Antibody variants against a cyanobacterial 4'-phosphopantetheinyl transferase domain-containing protein

An exposed isoleucine, one helical turn from an aspartate, marked the site on the target, a 4'-phosphopantetheinyl transferase domain-containing protein from Cyanobacteriota. The binder was an antibody Fv. All structures and binding outcomes described here were computed, and none was measured in an assay.

Target sequence: MTDKSWKFYNPTSDRTLTLVEVDSLPAIDEERYFTLAERNSFERGERRLQHLGGRLAAKQSILSYMPELSHQDVEIRRLPCGAPAVAFSPRGQITAADVGFGEWLLSISHTSRYAAAWAIGKHN

Starting heavy and light chains: VH: EVQLVESGGGLVQPGGSLRLSCAASGFTFSTRTIHWVRQAPGKGLEWVAYIIPLYGRTSYADSVKGRFTISADTSKNTAYLQMNSLRAEDTAVYYCARGGRPRSFDYWGQGTLVTVSS VL: DIQMTQSPSSLSASVGDRVTITCRASQSIGNSLAWYQQKPGKAPKLLIYSASSLYSGVPSRFSGSRSGTDFTLTISSLQPEDFATYYCQQFNSDTLLWTFGQGTKVEIK

Structure prediction before any mutation:
């Protein structure tokens, strides 16, 4: 990705875990990488970049399995209980179904330096 | 093994109705894309409709919008195509197909013939 | 919606020939193109997906390629079992619709 301004790493070969460098995020093109709903939901304050990074890490893990999709096709939501969940655009739903993904399990965490997300799509 | 079996084809008069069934086995039905594709005698393939049972997502070709309805019963692993207001140009073999590679159809049934004739 | 122009409509070839079939999309579809083989009285079989990816179990003499909106199916050395009708199929990610080309019948010369 020659036009990307932010950095991420996949420590495992299956790419279920993504780490995003929080310090690489201040210049991120939020309109490119987040849906309108995500942008409207971002908290203000000292942890804003960490929260952006966590969603971005989750989106990156999911997109690694479906390279036909863009960041606009994958939306990370917060359920009323506080847990993260994924919603797909209409073409994202089709692509996930075509490759056999049903439910997605997400976990998001962060430190001051890294935001991390673990994403597993359930086959079957 | 993945199997798709169509049934319900037959002879019907113009303006009539018919319901096709696609019985699926060998995969998780609810999470896959299921399609209907038809082929008039001696003609090419025409995509008709799809459903993703998990999402309840459907879409239709313009040629059948408003007349055909695709649905699914996950308890029976079966998709349906309800065809109303049938016309002579709807005469075709109707195939049920599964999405299993991005945006394409990897498994197909044997087809069921629908003939719309006075 | 996206029109697919498949050519030729038919061709005659001998066993061992290199055969090339083309599809042109009326607008960009990225790599959202598949190729199918159909024999008389049978359902189509998937050959190539995502423009150039060979489906499992398909012989390596089949290949697909893309140049812009032009897509090509190539059979490097035609075999007796390859006499069939071939279809391309596109997916429009904006309208969520699929369209097939009109088909190319490959006949024995």
């Amino acid at each position: 990705m020659t036009d990307k301004s932010w950095k991420f790493y996949n420590p495992t070969s299956d790419r279920t875990l993504t780490l995003v460098e929080v310090d690489s995020l201040p210049a991120i093109d939020e309109e490119r990488y987040f849906t309108l709903a995500e942008r409207n939901s971002f908290e203000r304050g000292e942890r804003r970049l960490q929260h952006l990074g966590g969603r971005l890490a989750a989106k990156q893990s999911i997109l690694s399995y479906m390279p036909e999709l863009s960041h606009q096709d994958v939306e990370i939501r917060r359920l009323p209980c506080g847990a993260p969940a994924v919603a797909f655009s209409p073409r994202g739903q089709i692509t996930a179904a075509d490759v056999g993904f049903g439910e997605w399990l997400l976990s998001i965490s962060h430190t001051s330096r890294y935001a991390a997300a673990w994403a597993i799509g359930k086959h079957n | 093994e993945v199997q798709l079996v169509e049934s319900g084809g037959g002879l019907v008069q113009p303006g009539g109705s018919l319901r096709l069934s696609c019985a699926a086995s060998g995969f998780t039905f609810s999470t896959r894309t299921i399609h209907w594709v038809r082929q008039a005698p001696g003609k090419g393939l025409e995509w008709v409709a799809y459903i993703i049972p998990l999402y309840g997502r459907t879409s239709y070709a313009d040629s059948v919008k408003g007349r055909f309805t695709i649905s699914a019963d996950t308890s029976k692993n079966t998709a349906y195509l309800q065809m109303n207001s049938l016309r002579a140009e709807d005469t075709a073999v109707y195939y049920c197909a599964r999405g299993g590679r991005p945006r394409s159809f990897d498994y197909w049934g044997q087809g069921t013939l629908v003939t719309v004739s006075s | 919606d996206i029109q697919m122009t498949q050519s030729p409509s038919s061709l005659s070839a001998s066993v061992g020939d290199r055969v090339t079939i083309t599809c042109r999309a009326s607008q960009s579809i990225g790599n959202s193109l598949a190729w199918y083989q159909q024999k008389p009285g049978k359902a189509p079989k998937l050959l190539i997906y995502s423009a150039s990816s060979l489906y499992s179990g398909v012989p390596s003499r089949f290949s697909g390629s893309r140049s812009g909106t032009d897509f090509t199916l190539t059979i490097s050395s035609l075999q007796p079992e390859d006499f069939a009708t071939y279809y391309c199929q596109q997916f429009n990610s904006d309208t969520l619709l699929w369209t097939f080309g009109q088909g190319t019948k490959v006949e024995i010369k």

Residues were numbered sequentially along each chain, not by an antibody scheme, and those labelled heavy or light belong to the binder. In the starting model, target I94 lay among heavy Y50 and I52 and light F91, L96 and W98. Target D98 formed hydrogen bonds with heavy R32, T33 and R103, and target R91 made a salt bridge with light D94. Heavy T28 and T31 reached the target's terminal N124. This design was the first running best.

1. The first variant was heavy R57K + R103I. Heavy R57, in CDR-H2, had rested against target P90 and Q93 and hydrogen-bonded to the latter. Heavy R103, in CDR-H3, had touched target E68 and hydrogen-bonded to target T95 and, through its own backbone, D98. The predicted interface was far worse than that of the running best, and the variant was dropped. It could not be placed reliably on the target. Lost polar contacts were a plausible cause, but neither mutation could be blamed alone.

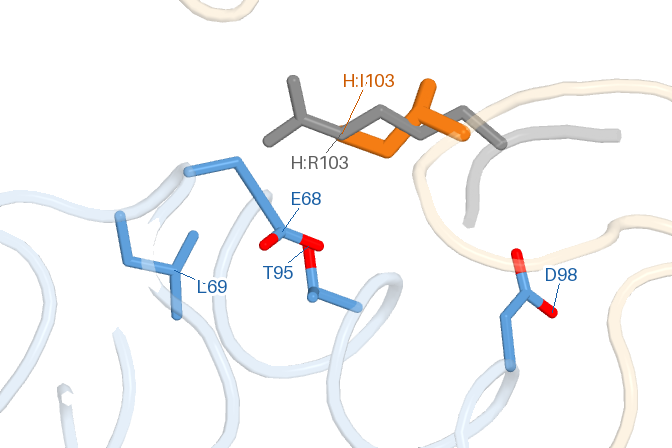
Heavy R103I is shown with the old side chain in gray, the new one in orange, and target E68, L69, T95 and D98 in blue. Throughout, dashed lines are the polar contacts of just the one model drawn; the text goes by what most predictions agree on, which may be fewer bonds.

2. Heavy R57F put an aromatic ring in place of the arginine that met target P90 and Q93. Its computed effect was strongly unfavorable for binding, and the starting design stood. No dependable bound arrangement emerged. A phenylalanine side chain cannot supply the hydrogen bond to target Q93, and its rigid bulk may have suited this polar edge poorly.

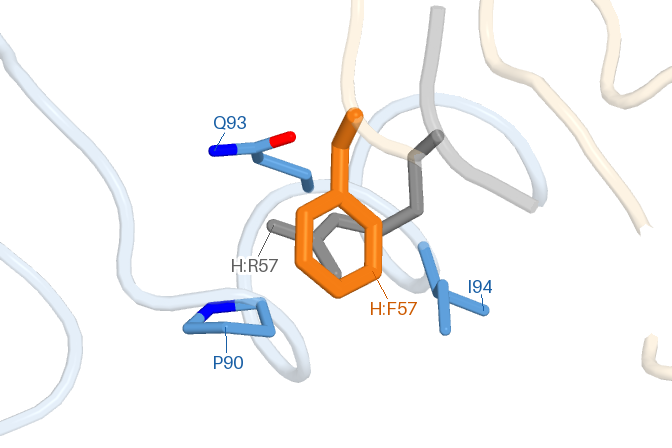
Heavy R57F is shown beside target P90, Q93 and I94.

3. Heavy G99F + P102I altered CDR-H3, where the glycine had grazed target D98 and the proline had lain against target E68 and V99. If these mutations were made, binding would be expected to suffer severely, so neither was kept. The model settled on no convincing complex. Glycine and proline both influence backbone shape, and replacing them together may have distorted the loop.

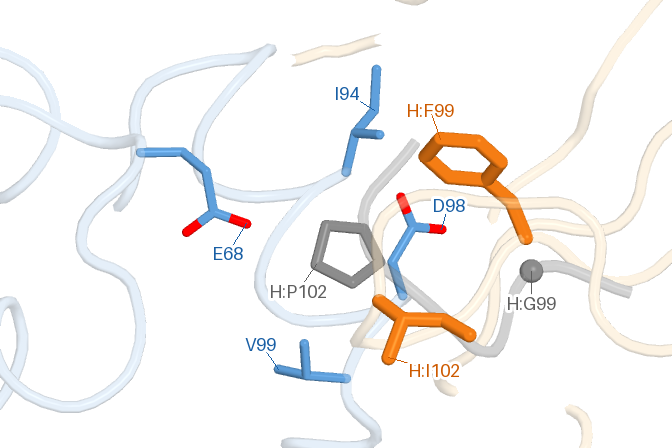
Heavy G99F + P102I is shown laid onto the earlier design's pose, with target E68, I94, D98 and V99.

4. Heavy R57D + light L96I reversed the charge beside target P90 and Q93 and moved the branch point of a leucine that had covered target P90, R91 and I94. With this pair, the modelled association deteriorated sharply, and the running best was unchanged. The binding geometry was too uncertain to interpret. Either the short acidic side chain or disturbed packing around target I94 could have been responsible.

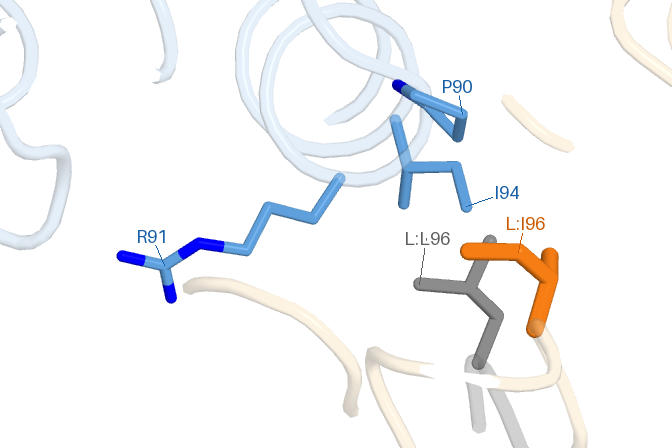
Light L96I is shown with target P90, R91 and I94.

5. Heavy R57L + G100A placed leucine at the contact with target P90 and Q93 and added a methyl group to a glycine that had only brushed target D98. The variant was predicted to leave the antibody much less able to bind and was set aside. It gave no trustworthy placement. Loss of the bond to target Q93 and reduced freedom in CDR-H3 were both possible causes.

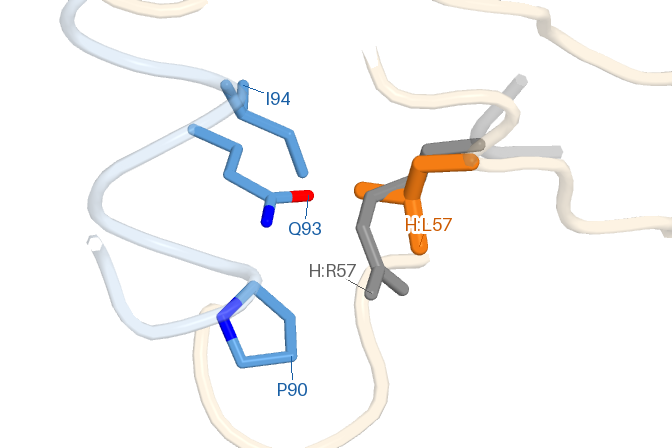
Heavy R57L is shown near target P90, Q93 and I94.

6. Heavy R57T + R101Y replaced the arginine at target P90 and Q93 and another that had scarcely reached target D98. Of the running best and this variant, the better predicted binder was the variant, and both mutations were carried forward. Heavy T57 kept a hydrogen bond to target Q93 without the former packing, and heavy Y101 formed a backbone-to-backbone hydrogen bond with target D98. Heavy P102 eased away from target E68. A small polar residue apparently sufficed at heavy position 57, although the gain could not be assigned to either mutation.

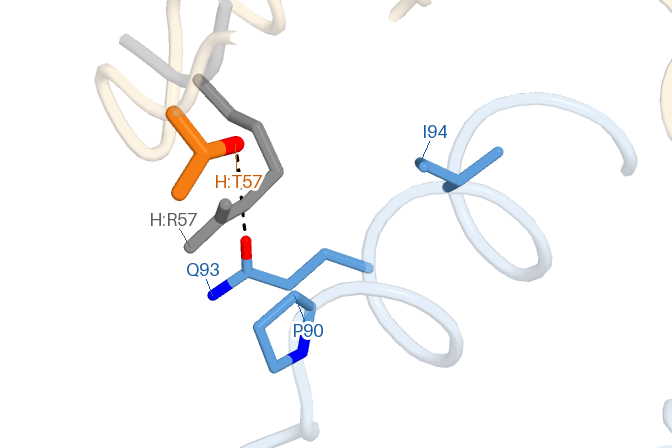
Heavy R57T is shown with target P90, Q93 and I94.

7. Heavy R32L replaced the CDR-H1 arginine that had hydrogen-bonded to the backbone of target D98. The modelled interface was worse than that of the running best, so the arginine stayed. Leucine made only glancing contact with target A97 and N124. Heavy T33 lost its bond to target D98 and light S93 its packing on target R91, although heavy R103 gained a salt bridge to target D98 and heavy T57 met target P90. The target backbone here probably called for a long hydrogen-bond donor.

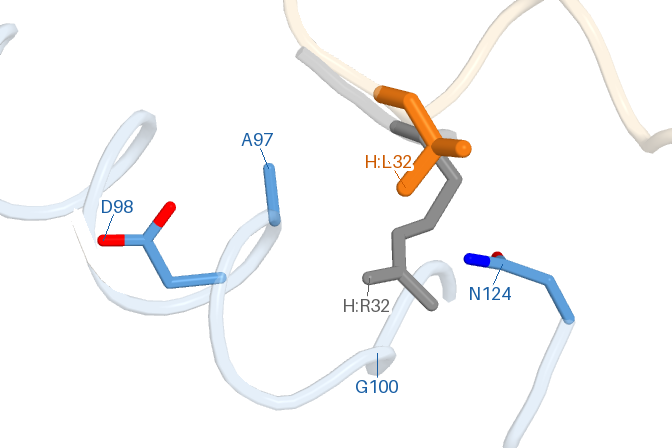
Heavy R32L is shown among target A97, D98, G100 and N124.

8. Heavy P102G removed a proline that by now only skimmed target E68 and D98. The computed effect was about neutral, and the proline was retained. Glycine made no persistent contact. Neighboring heavy R103 gained a salt bridge to target E68 and packing against T95 and D98 but lost its backbone bond to D98, while heavy T31 lost a bond to target N124. These shifts may have cancelled out, and the proline ring appeared dispensable.

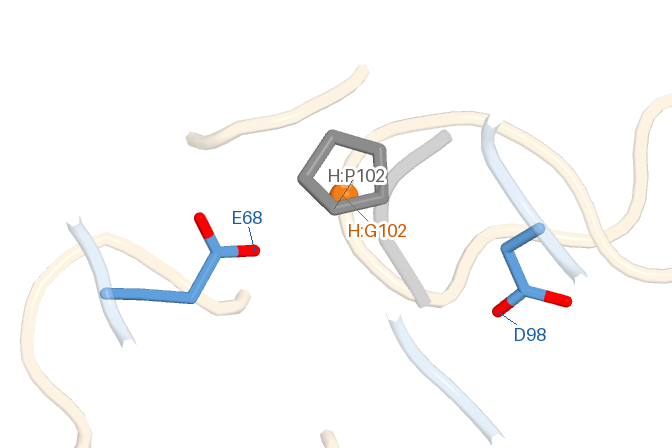
Heavy P102G is shown beside target E68 and D98.

9. Heavy G100L added a branched side chain to the glycine at the fringe of target D98. Were it made, binding would be expected to be badly compromised, and it was not adopted. No reliable complex was available to explain the result. The loop may have relied on a backbone conformation most easily reached by glycine.

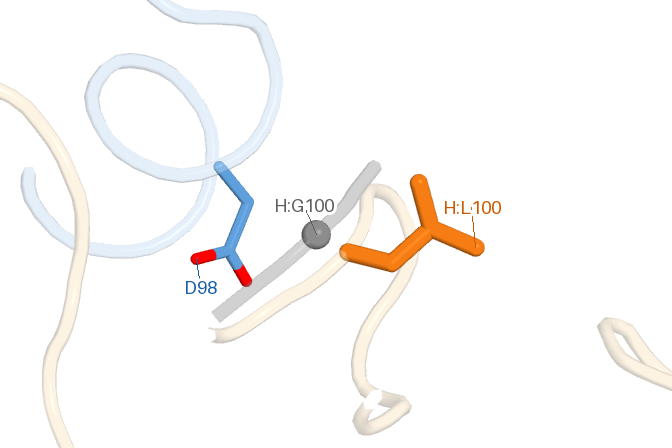
Heavy G100L is shown next to target D98.

10. Heavy R103Y exchanged the arginine that had lain against target E68 and hydrogen-bonded to T95 and D98. With tyrosine, the predicted association improved, and the variant became the running best. Heavy Y103 preserved those interactions and also packed against target I94 and T95. Heavy Y101 settled against target E68 and T95, while light S93 lost its packing on target R91. The ring probably covered the helix more fully while still offering a polar group.

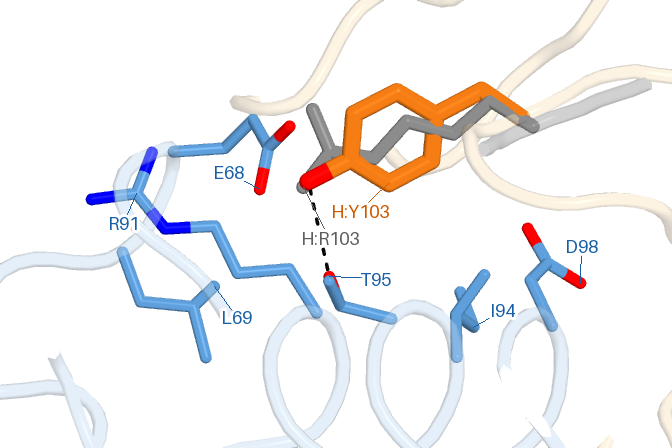
Heavy R103Y is shown with target E68, L69, R91, I94, T95 and D98.

11. Heavy Y55H + G100Y changed a tyrosine resting on target Q93 and the glycine bordering target D98. The variant was predicted to be less able to bind and was discarded. Heavy H55 held no lasting contact, and heavy Y100 hardly reached target D98. Heavy R32 traded its bond to the backbone of target D98 for a salt bridge and left target G100. Heavy I52 withdrew from target I94 as heavy T33 gained contacts with the helix. Either mutation could have caused the decline, but the added bulk at heavy position 100 was accommodated without making a useful contact of its own.

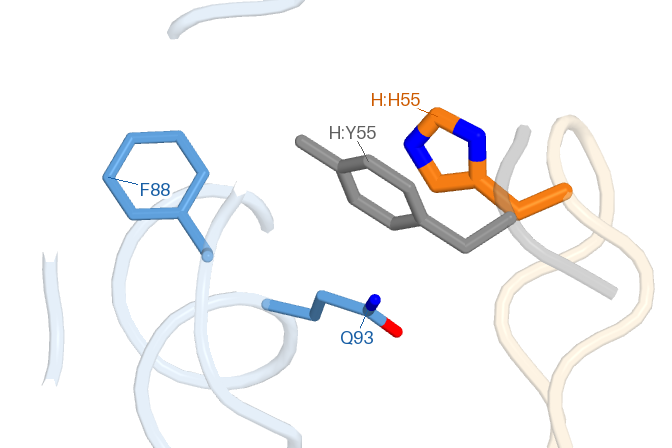
Heavy Y55H is shown near target F88 and Q93.

12. Heavy T31V + Y55F removed a hydroxyl from each residue. The threonine had touched target G102 and hydrogen-bonded to N124, and the tyrosine had leaned on target Q93. Between this variant and the running best, the prediction favored the running best. Heavy V31 packed against target G100 and G102 without the hydrogen bond, and heavy F55 left target Q93 for a faint contact with G102. The missing bond to target N124 was a plausible cost, though it was not tested alone.

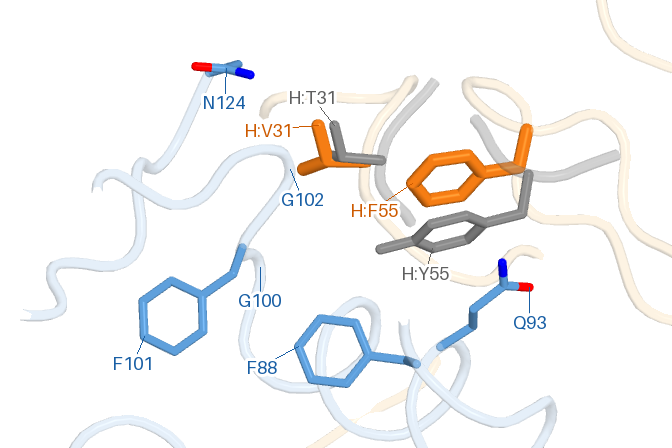
Heavy T31V + Y55F is shown with target F88, Q93, G100, F101, G102 and N124.

13. Heavy Y55F + Y101R paired the same mutation at target Q93 with a return to arginine in CDR-H3. Heavy Y101 had packed against target E68, T95, D98 and V99, hydrogen-bonding to E68 and the D98 backbone. The predicted interface was about equal to that of the running best, which was kept. Heavy F55 stayed on target Q93, and heavy R101 retained only the backbone bond. New contacts, including heavy T33 with target I94 and heavy P102 with target V99, may have compensated. Neither tyrosine seemed essential, which cast some suspicion on heavy T31V in the preceding variant.

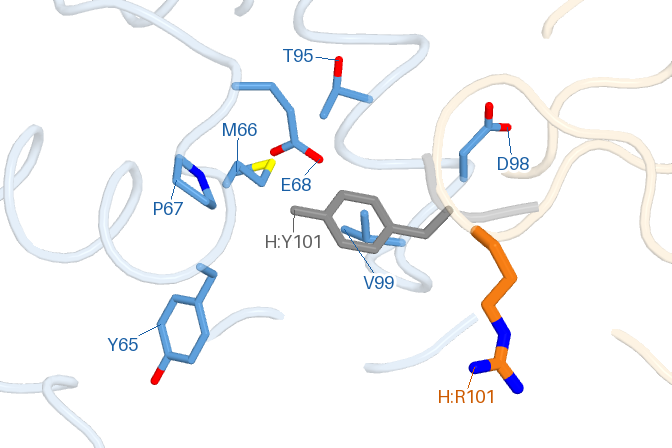
Heavy Y101R is shown with target Y65, M66, P67, E68, T95, D98 and V99.

14. Heavy T33S + L54Y changed a threonine hydrogen-bonded to target D98 and a leucine in marginal contact with target G102. The computed effect was favorable, and both mutations were adopted. Heavy Y54 packed against target G102, whereas heavy S33 lost the hydrogen bond and only brushed target A97 and D98. Heavy T31 gained a bond to the backbone of target G100 and contact with F101. A flat ring may have suited the backbone exposed at a glycine, but the two contributions were not separated.

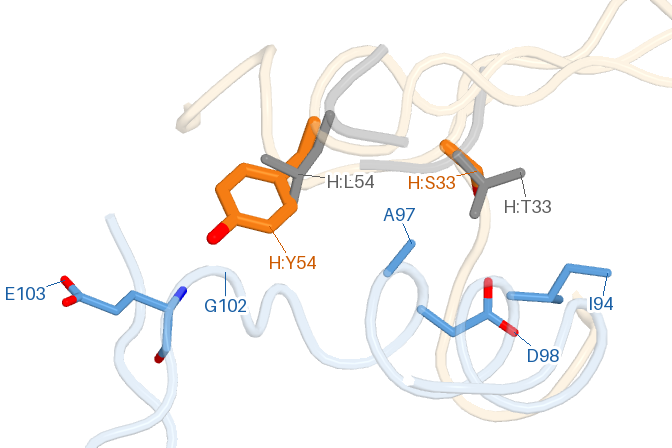
Heavy T33S + L54Y is shown with target I94, A97, D98, G102 and E103.

The best design overall carried heavy T33S + L54Y + R57T + R101Y + R103Y with an unchanged light chain, and it was predicted to bind far better than the start, with a confidently modelled interface.

Final sequences: VH: EVQLVESGGGLVQPGGSLRLSCAASGFTFSTRSIHWVRQAPGKGLEWVAYIIPYYGTTSYADSVKGRFTISADTSKNTAYLQMNSLRAEDTAVYYCARGGYPYSFDYWGQGTLVTVSS VL: DIQMTQSPSSLSASVGDRVTITCRASQSIGNSLAWYQQKPGKAPKLLIYSASSLYSGVPSRFSGSRSGTDFTLTISSLQPEDFATYYCQQFNSDTLLWTFGQGTKVEIK

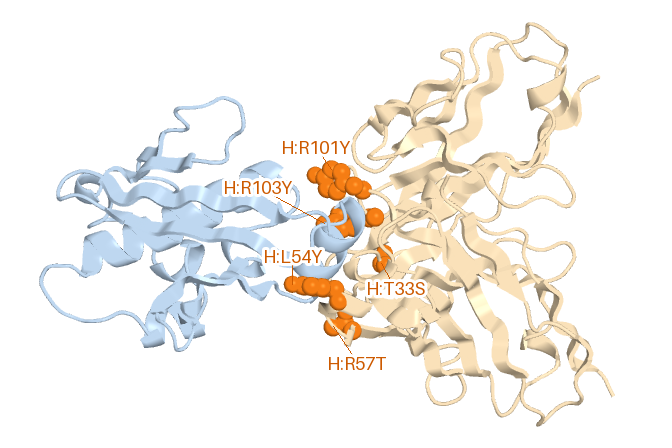
The final complex is shown with the target in pale blue, the binder in pale orange and the side chains that differ from the start as orange spheres.

The predictions favored a binder that enclosed target I94 in aromatic and aliphatic side chains, supplied by heavy Y50, I52 and Y103 and light F91, L96 and W98. Tyrosine at heavy position 103 was the only gain traced to a single mutation. Around target D98, the favored design made hydrogen bonds through heavy R32 and the backbones of heavy Y101 and Y103. At the margins it had a polar heavy T31 beside target G100 to G102, a ring at heavy 54 over target G102, and another at heavy 55 against Q93. Heavy positions 101 and 102 appeared more tolerant, accepting arginine and glycine respectively. The predictions argued against leucine at heavy 32, against replacing heavy G100 and, less certainly, against removing the hydroxyl at heavy 31. At heavy 57, threonine was the only replacement found in an improved variant, while those bearing lysine, phenylalanine, aspartate or leucine were all predicted to bind far worse, though only phenylalanine was tested alone.